# Mutating an antibody against PAP11

A protein surface that mixes charged and oily side chains poses a chemical problem: a binder must displace water without leaving polar groups unpartnered. Here that surface belongs to PAP11, the probable plastid-lipid-associated protein 11 of Arabidopsis thaliana chloroplasts.

Target: CSIFANPAQRAKRKLLELISEEDRGLRTQKDPKKRDEIVNAIESMTVIGRSSITTDDSLSATWRLLWTTEKEQLFIIEKAGLFGTTAGDVLQVIDVNKRILNNVITFPPDGVFFVRSDIDIASPQRVNFRFNSAVLRGKNWELPLPPFGKGWFENVYMDGEIRVAKDIRGDYLIVDRAPYNWTESFV

Starting antibody Fv: VH: QVQLQESGPGLVKPSQTLSLTCTVSGYTFTSYYIHWVRQAPGQGLEWMGSINPSGGSTSYNQKFKDRLTISKDTSKNQVVLTMTNMDPVDTATYYCARDSGYRLFYYGMDVWGHGTLVTVSS VL: DIVMTQTPLSLPVTPGEPASISCRASQSVSSYLAWYQQKPGQAPRLLIYDASNRATGIPPRFSGSGYGTDFTLTINNIESEDAAYYFCQQYDNWPYTFGEGTKVEIK

Predicted starting complex, target first:
Amino acid sequence: CSIFANPAQRAKRKLLELISEEDRGLRTQKDPKKRDEIVNAIESMTVIGRSSITTDDSLSATWRLLWTTEKEQLFIIEKAGLFGTTAGDVLQVIDVNKRILNNVITFPPDGVFFVRSDIDIASPQRVNFRFNSAVLRGKNWELPLPPFGKGWFENVYMDGEIRVAKDIRGDYLIVDRAPYNWTESFV
Amino acid sequence: QVQLQESGPGLVKPSQTLSLTCTVSGYTFTSYYIHWVRQAPGQGLEWMGSINPSGGSTSYNQKFKDRLTISKDTSKNQVVLTMTNMDPVDTATYYCARDSGYRLFYYGMDVWGHGTLVTVSS
Amino acid sequence: DIVMTQTPLSLPVTPGEPASISCRASQSVSSYLAWYQQKPGQAPRLLIYDASNRATGIPPRFSGSGYGTDFTLTINNIESEDAAYYFCQQYDNWPYTFGEGTKVEIK
Repeated sequence: CSIFANPAQRAKRKLLELISEEDRGLRTQKDPKKRDEIVNAIESMTVIGRSSITTDDSLSATWRLLWTTEKEQLFIIEKAGLFGTTAGDVLQVIDVNKRILNNVITFPPDGVFFVRSDIDIASPQRVNFRFNSAVLRGKNWELPLPPFGKGWFENVYMDGEIRVAKDIRGDYLIVDRAPYNWTESFV
Repeated sequence: QVQLQESGPGLVKPSQTLSLTCTVSGYTFTSYYIHWVRQAPGQGLEWMGSINPSGGSTSYNQKFKDRLTISKDTSKNQVVLTMTNMDPVDTATYYCARDSGYRLFYYGMDVWGHGTLVTVSS
Repeated sequence: DIVMTQTPLSLPVTPGEPASISCRASQSVSSYLAWYQQKPGQAPRLLIYDASNRATGIPPRFSGSGYGTDFTLTINNIESEDAAYYFCQQYDNWPYTFGEGTKVEIK
């Protein structure tokens, strides 16, 4: 039966539908029932992704935020409007071979907040990271910020379109592959 | 191939609420910001606001903030402009337009709808 | 709001000759400046972004220059089809704002 022929596609569709109107997680913060539904759908993706390698070269990409529970990112996205700007794409730029990860929050037209990190592959699904530096950059200025910590995340599911992760704090991240590459030189 | 089309009423009475729909086709709806720009007859262009359809985040020209709402319906590939308390000075052609919101590069509004004239009169 | 001032407001031109339109911002917008063409009864068409980059499909007779507060759109070898309104638009800061427009018309 075609209904049961591809459980991965069914679970992925359900997850993407659940997050589609959640404003990258801002609405979910105010709706614990919706958060629980999404977390349950993430557990289904975890089962599907069990035993897969999610830390190979296919992890190298520019990843674009679809949904998160991380309060710090959501705070920055929510408060951008109060400072006369709008948070644009929120990115994770990963290059496994160079062992780097940059977390990026864009504020069109010129603003960017980004955190440079070193990474190492800890297991088939786990990546350790350590923050090296953080930068808040505007059109004609740049403010370096001190580095502040380390941790890990596990990619519990990854395919050609999306990646689902959880981290050391118990936060979740759902991203897709951006149709562009981000580099630091575009600031 | 890439197309934006505005639709909605051409005539609105003062104090009523305007609702305009921008329907997009020919590209992935969630990949690009959509802007609303209006042009009073014989006048220049005025930016009203924008939405990122990926997350639904919006930016508004402060001039309109109390009466303008921009929203989306991803299932229909639509962006909706709603503006309350219309006044005859709001008579204009209303455009939706696409920009590149992927990166720090803004390529301008590269694809525009044909526009829809909205006349506000009693 | 950043005010964009265009000069001239009306520009009669002769086909085959160059024309220039100036746009001045009330504060620096760096290079975050676009130019649009609008023919009667039509939507605007993007000509130039980032002050000097031609949009896809725009003929090389259109060029832009400038940085900061002063920008110029140059149309070399004016053709009769270039009769239109031309607008600059800054996107350095919210709200995005447009110039008043320059009407280019054939003598």

All structures and outcomes here are computed predictions, not measurements. H: and L: mark the antibody's heavy and light chains, each numbered sequentially; unprefixed residues are the target's. Each round mutates the template, the best design so far.

## Round 1: H:R103Y

H:R103Y replaces a CDR-H3 arginine whose contacts are unknown, since the starting antibody has no reliable pose. Scoring suggests equally poor binding, so the template stays. An aromatic ring here is not enough alone.

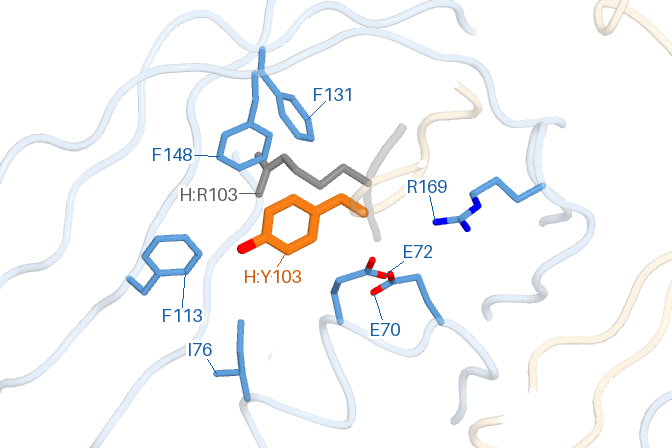
H:R103Y near E72 and F148, with the old binder overlaid on the new pose: old side chain gray, new orange, target residues blue. Here and below, any dashes link polar atoms that lie close in one sampled model; the discussion ignores those that don't recur across predictions.

## Round 2: L:S31D

L:S31D adds negative charge to CDR-L1 of the same unplaced template. The mutant is predicted to be a comparably poor hit. It also fails to settle and is dropped.

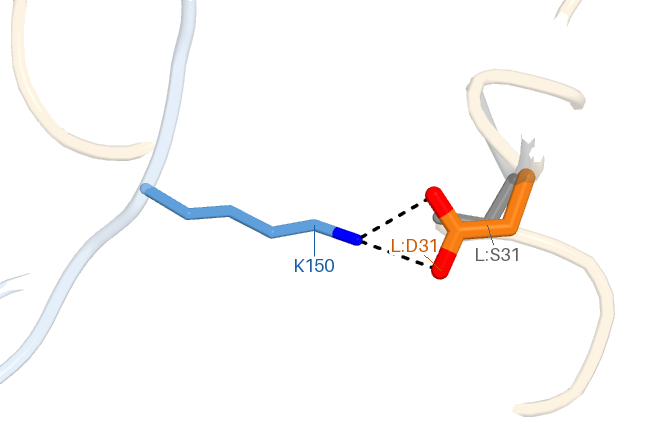
Overlay of L:S31D beside K150.

## Round 3: H:T30D + H:S50W + H:L104F

These mutations spread an acid and two aromatics across the heavy-chain loops. The computed binding call is no change. No dependable pose emerges, and the template stays.

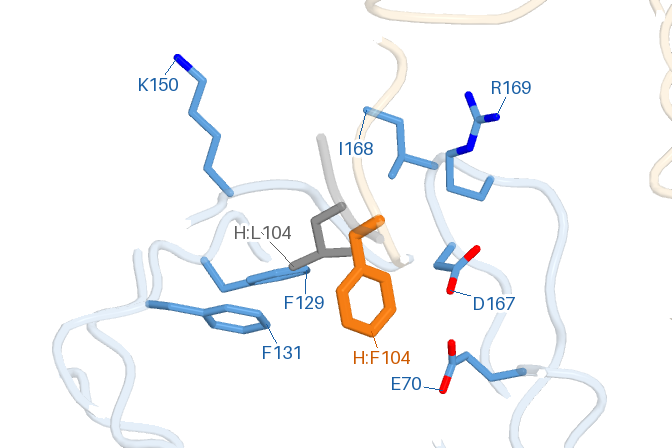
Overlay of H:L104F near F129, F131 and I168.

## Round 4: H:S54D + H:R103G

CDR-H2 gains an acid while CDR-H3 loses its arginine. The pair is expected to leave affinity as poor as before. Placement remains uncertain, and neither is kept.

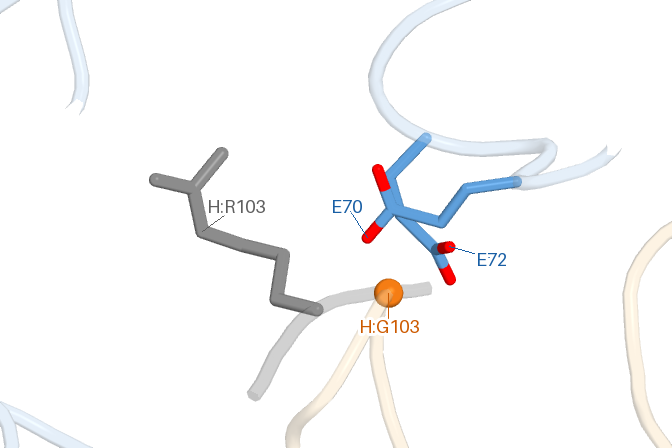
Overlay of H:R103G near E70 and E72.

## Round 5: H:S57Y + H:Y102D + H:R103W + L:S31D

Two aromatics and two acids enter the starting antibody. Introducing them greatly increases predicted affinity, making this the template.

A definite pose appears. H:Y57 rests against R35, V39, W67 and T69. H:W103 makes a backbone hydrogen bond with E72 and nestles against E72, I76, F113 and F148. L:D31 forms a salt bridge with K150, while H:D102 sits close to the similarly charged E72. Burial of the rings and charge pairing plausibly outweigh that repulsion, though this round cannot divide the credit.

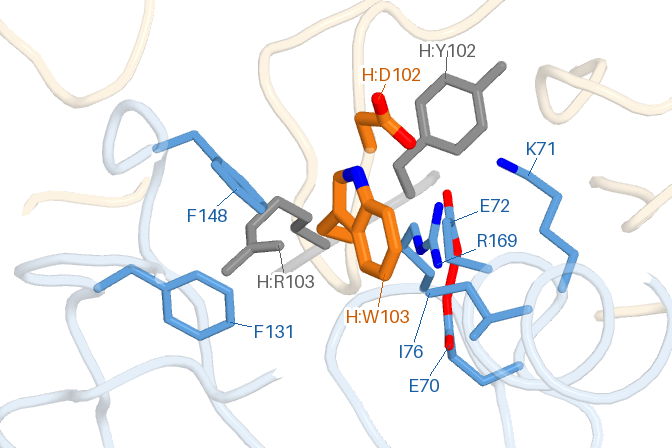
Overlay of H:R103W + H:Y102D near E72, I76 and F148.

## Round 6: L:D31E + L:D50Y

Both aspartates meet K150, L:D31 through its salt bridge and L:D50 through packing. Scoring the pair suggests far poorer binding, so the template stays.

The pose becomes unreliable. Lengthening one acid and replacing the other with a bulky ring may spoil the fit around the lysine.

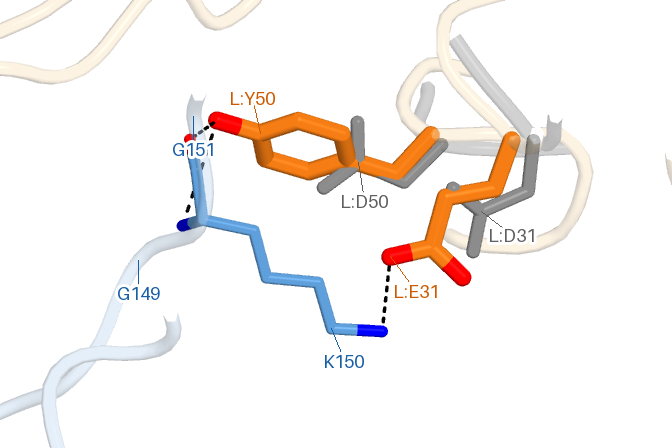
L:D31E + L:D50Y beside G149, K150 and G151.

## Round 7: H:D102Y + H:W103D + L:D31S

This set removes the acid near E72, turns the packed tryptophan into aspartate and takes away K150's salt-bridge partner. The mutant is predicted to be a far weaker hit and is discarded.

No trustworthy pose remains. Aspartate probably suits neither the hydrophobic patch nor neighboring E72.

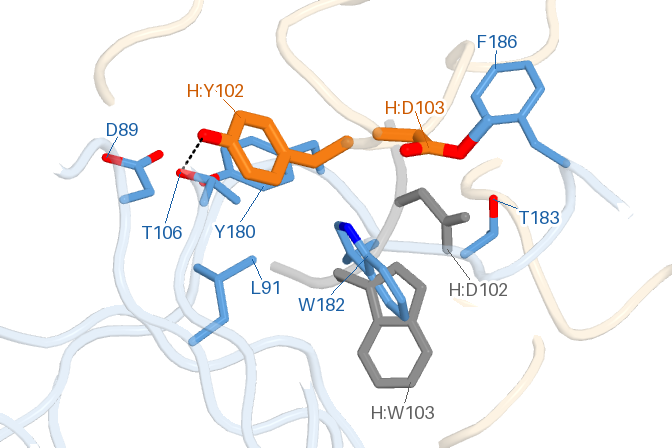
Overlay of H:D102Y + H:W103D in an uncertain pose near L91, Y180 and W182.

## Round 8: H:D102Y + H:W103Y + L:D31S

The same two reversions now accompany tyrosine in the tryptophan's place. The computed binding call is a loss, and the template stays.

A pose survives, however. H:Y103 contacts E70, E72, Q73 and F131, with backbone hydrogen bonds to E72 and R169. L:S31 offers K150 only a hydrogen bond, and H:S54 loses its bond to Q29, which may explain the decline.

Two comparisons help. This variant differs from round 7 only at H:103, favoring tyrosine over aspartate. It differs from round 1 only by H:S57Y, suggesting that H:Y57 helps establish the pose.

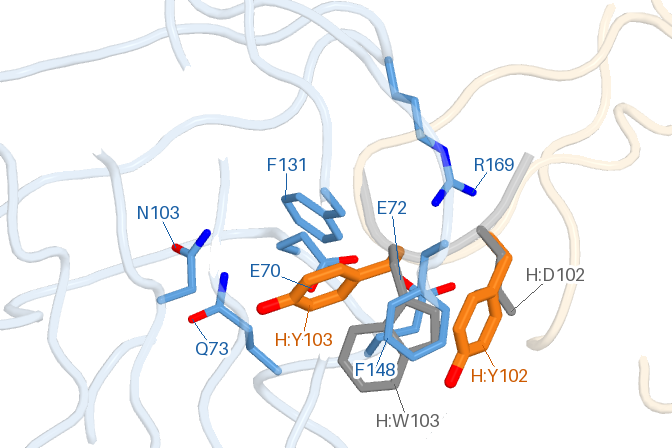
H:W103Y + H:D102Y near E72, F131 and F148.

## Round 9: L:S30D + L:D92N

L:S30 has no lasting contact, while L:D92 holds R126 through a salt bridge and a backbone hydrogen bond. The mutations are expected to raise affinity, and both join the template.

L:D30 gains a hydrogen bond to N128. L:N92 keeps the backbone bond and replaces the salt bridge with a hydrogen bond. The added contact may drive the gain, or the neutral amide may cost less to strip of water.

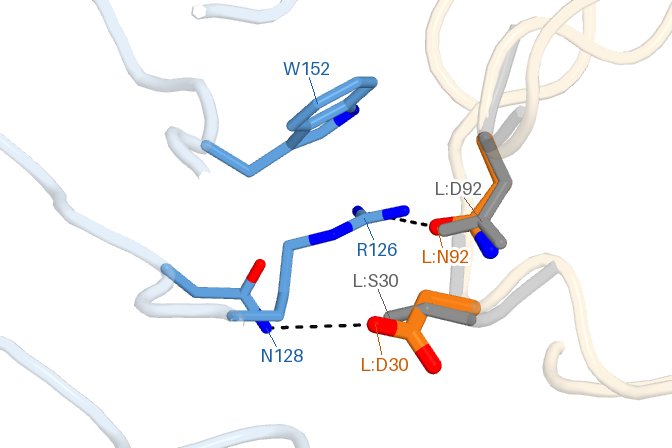
L:S30D + L:D92N near R126, N128 and W152.

## Round 10: H:S31D

H:S31 makes a backbone hydrogen bond with K71. Introducing aspartate leaves predicted affinity about unchanged, so the template stays.

The bond persists, but no salt bridge forms: an acid near a lysine need not pair with it. Elsewhere, bonds gained to R169 and N128 may offset one lost to Q29.

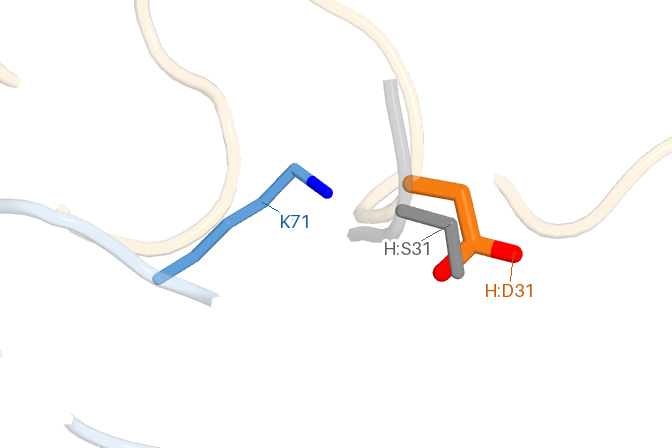
H:S31D beside K71.

## Round 11: H:S59N + H:W103Y

H:S59 grazes K166 and G170, while H:W103 lies against E72, I76 and F148. Scoring suggests essentially unchanged binding, and the template stays.

H:N59 hydrogen-bonds to K166, and L:Y32 to N128, but H:Y103 only brushes the target. Polar gains may balance lost packing.

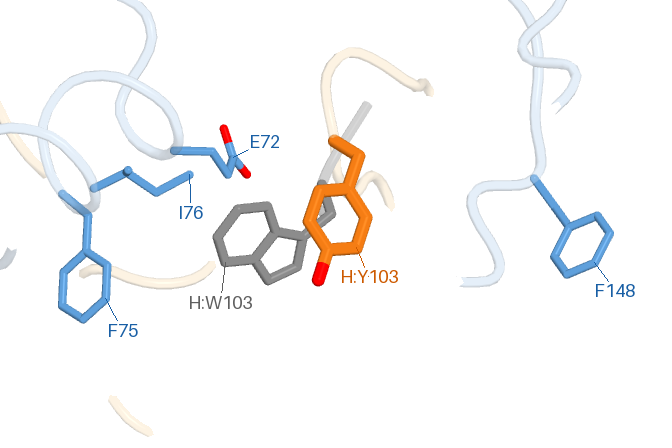
H:W103Y near E72, F75, I76 and F148.

## Round 12: H:T30D + H:S31D + L:Y32W

H:T30 skims K71, and H:S31 makes its backbone bond there. L:Y32 contacts G151, W152 and I168, hydrogen-bonding to the G151 backbone. The mutant is predicted to be a slightly stronger hit and becomes the template.

Both new acids keep their predecessors' contacts. L:W32 gives up the hydrogen bond but extends its packing to N128 and K150, while H:W103 loses touch with F148. The broader ring is a plausible, unisolated source of the gain.

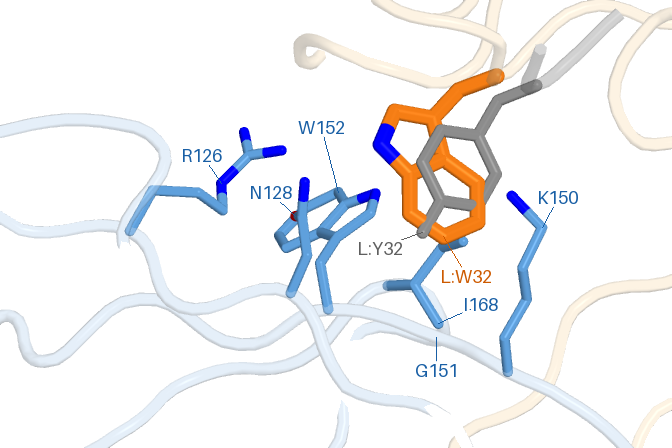
L:Y32W among N128, K150, G151, W152 and I168.

## Round 13: H:D31Q + H:Y33Q + H:G55H + H:F105V + L:W32V

H:D31 and H:G55 make backbone bonds with K71 and R35, respectively. H:Y33 lies against K71 and R169 and hydrogen-bonds to D171. H:F105 contacts F129, F131 and F148 through K150, and L:W32 covers the W152 patch. The computed binding call is a large loss, so the template stays.

The antibody no longer docks convincingly. Removing three rings probably strips away much packing, and histidine may not fit where glycine did, but no single mutation can be blamed.

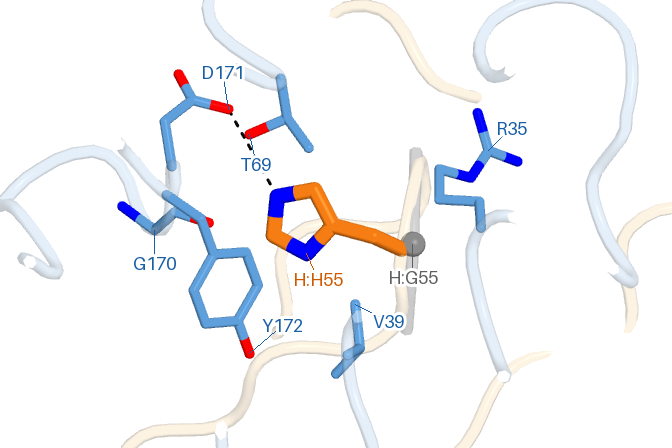
Overlay of H:G55H near R35, V39 and T69.

## Round 14: H:Y32H + H:S50I + H:S59N + H:G101S + H:W103Y

H:Y32 and H:S50 lack steady contacts. H:S59 grazes K166 and G170, H:G101 grazes R169, and H:W103 meets E72, I76 and F113. These mutations are expected to raise affinity slightly, and all enter the template.

H:N59 hydrogen-bonds to K166, and H:Y103 makes a backbone bond with R169. H:I50 and H:S101 only brush R169, while H:H32 remains unengaged. Elsewhere, H:P53 gains packing against K71 and L:W94 against I168, while H:S54 loses a bond to Q29. Since H:S59N + H:W103Y was neutral earlier, the contacts do not clearly explain this small gain.

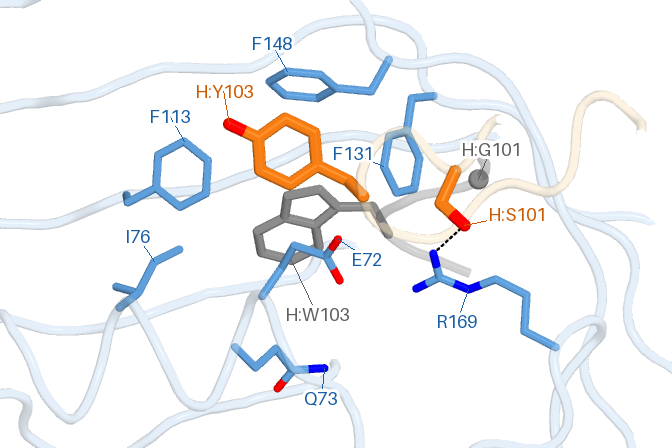
H:W103Y + H:G101S near E72, F131 and R169.

## Round 15: H:D30Y + H:N52V

H:D30 hardly reaches K71, while H:N52 hydrogen-bonds to D171 and the T69 backbone. Introducing the pair sharply decreases predicted affinity, and the template stays.

The pose becomes uncertain. Valine's side chain cannot make asparagine's bonds, which is the likelier cause, although the new tyrosine may contribute.

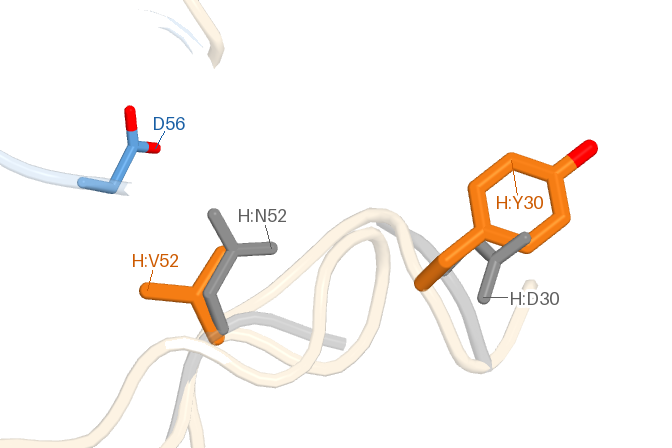
Overlay of H:N52V + H:D30Y in an uncertain pose near D56.

## The resulting design

The best design comes from round 14 and carries the changes of rounds 5, 9, 12 and 14. It has a confidently modelled interface and is predicted to bind far better than the start.

Final sequence: VH: QVQLQESGPGLVKPSQTLSLTCTVSGYTFDDHYIHWVRQAPGQGLEWMGIINPSGGYTNYNQKFKDRLTISKDTSKNQVVLTMTNMDPVDTATYYCARDSSDYLFYYGMDVWGHGTLVTVSS VL: DIVMTQTPLSLPVTPGEPASISCRASQSVDDWLAWYQQKPGQAPRLLIYDASNRATGIPPRFSGSGYGTDFTLTINNIESEDAAYYFCQQYNNWPYTFGEGTKVEIK

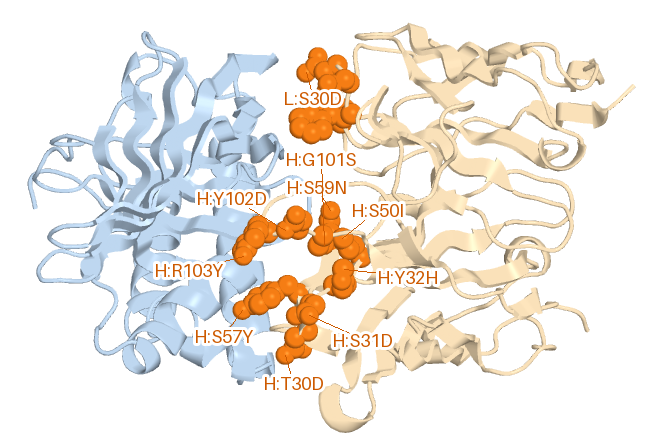
The final complex, with the target pale blue, the binder pale orange and side chains that differ from the start as orange spheres.

## What PAP11 wants from a binder

The predictions favor aromatic rings across the site: H:Y57 against V39 and W67, H:Y33 against K71 and R169, H:F105 among F129, F131 and F148, and L:W32 and L:W94 around W152 and I168. H:103 accepts tryptophan or tyrosine.

Around these rings, they favor short polar side chains: L:D31 and L:D50 at K150, H:N52 at T69 and D171, L:D30 at N128 and L:N92 at R126. Extra negative charge near K71 shows little benefit.

Most of this evidence comes from combined mutations. Within that limit, the predictions argue against an acid at H:103, bulkier replacements for the aspartates at K150, shrinking the contact aromatics, and giving up the hydrogen bonds of H:N52.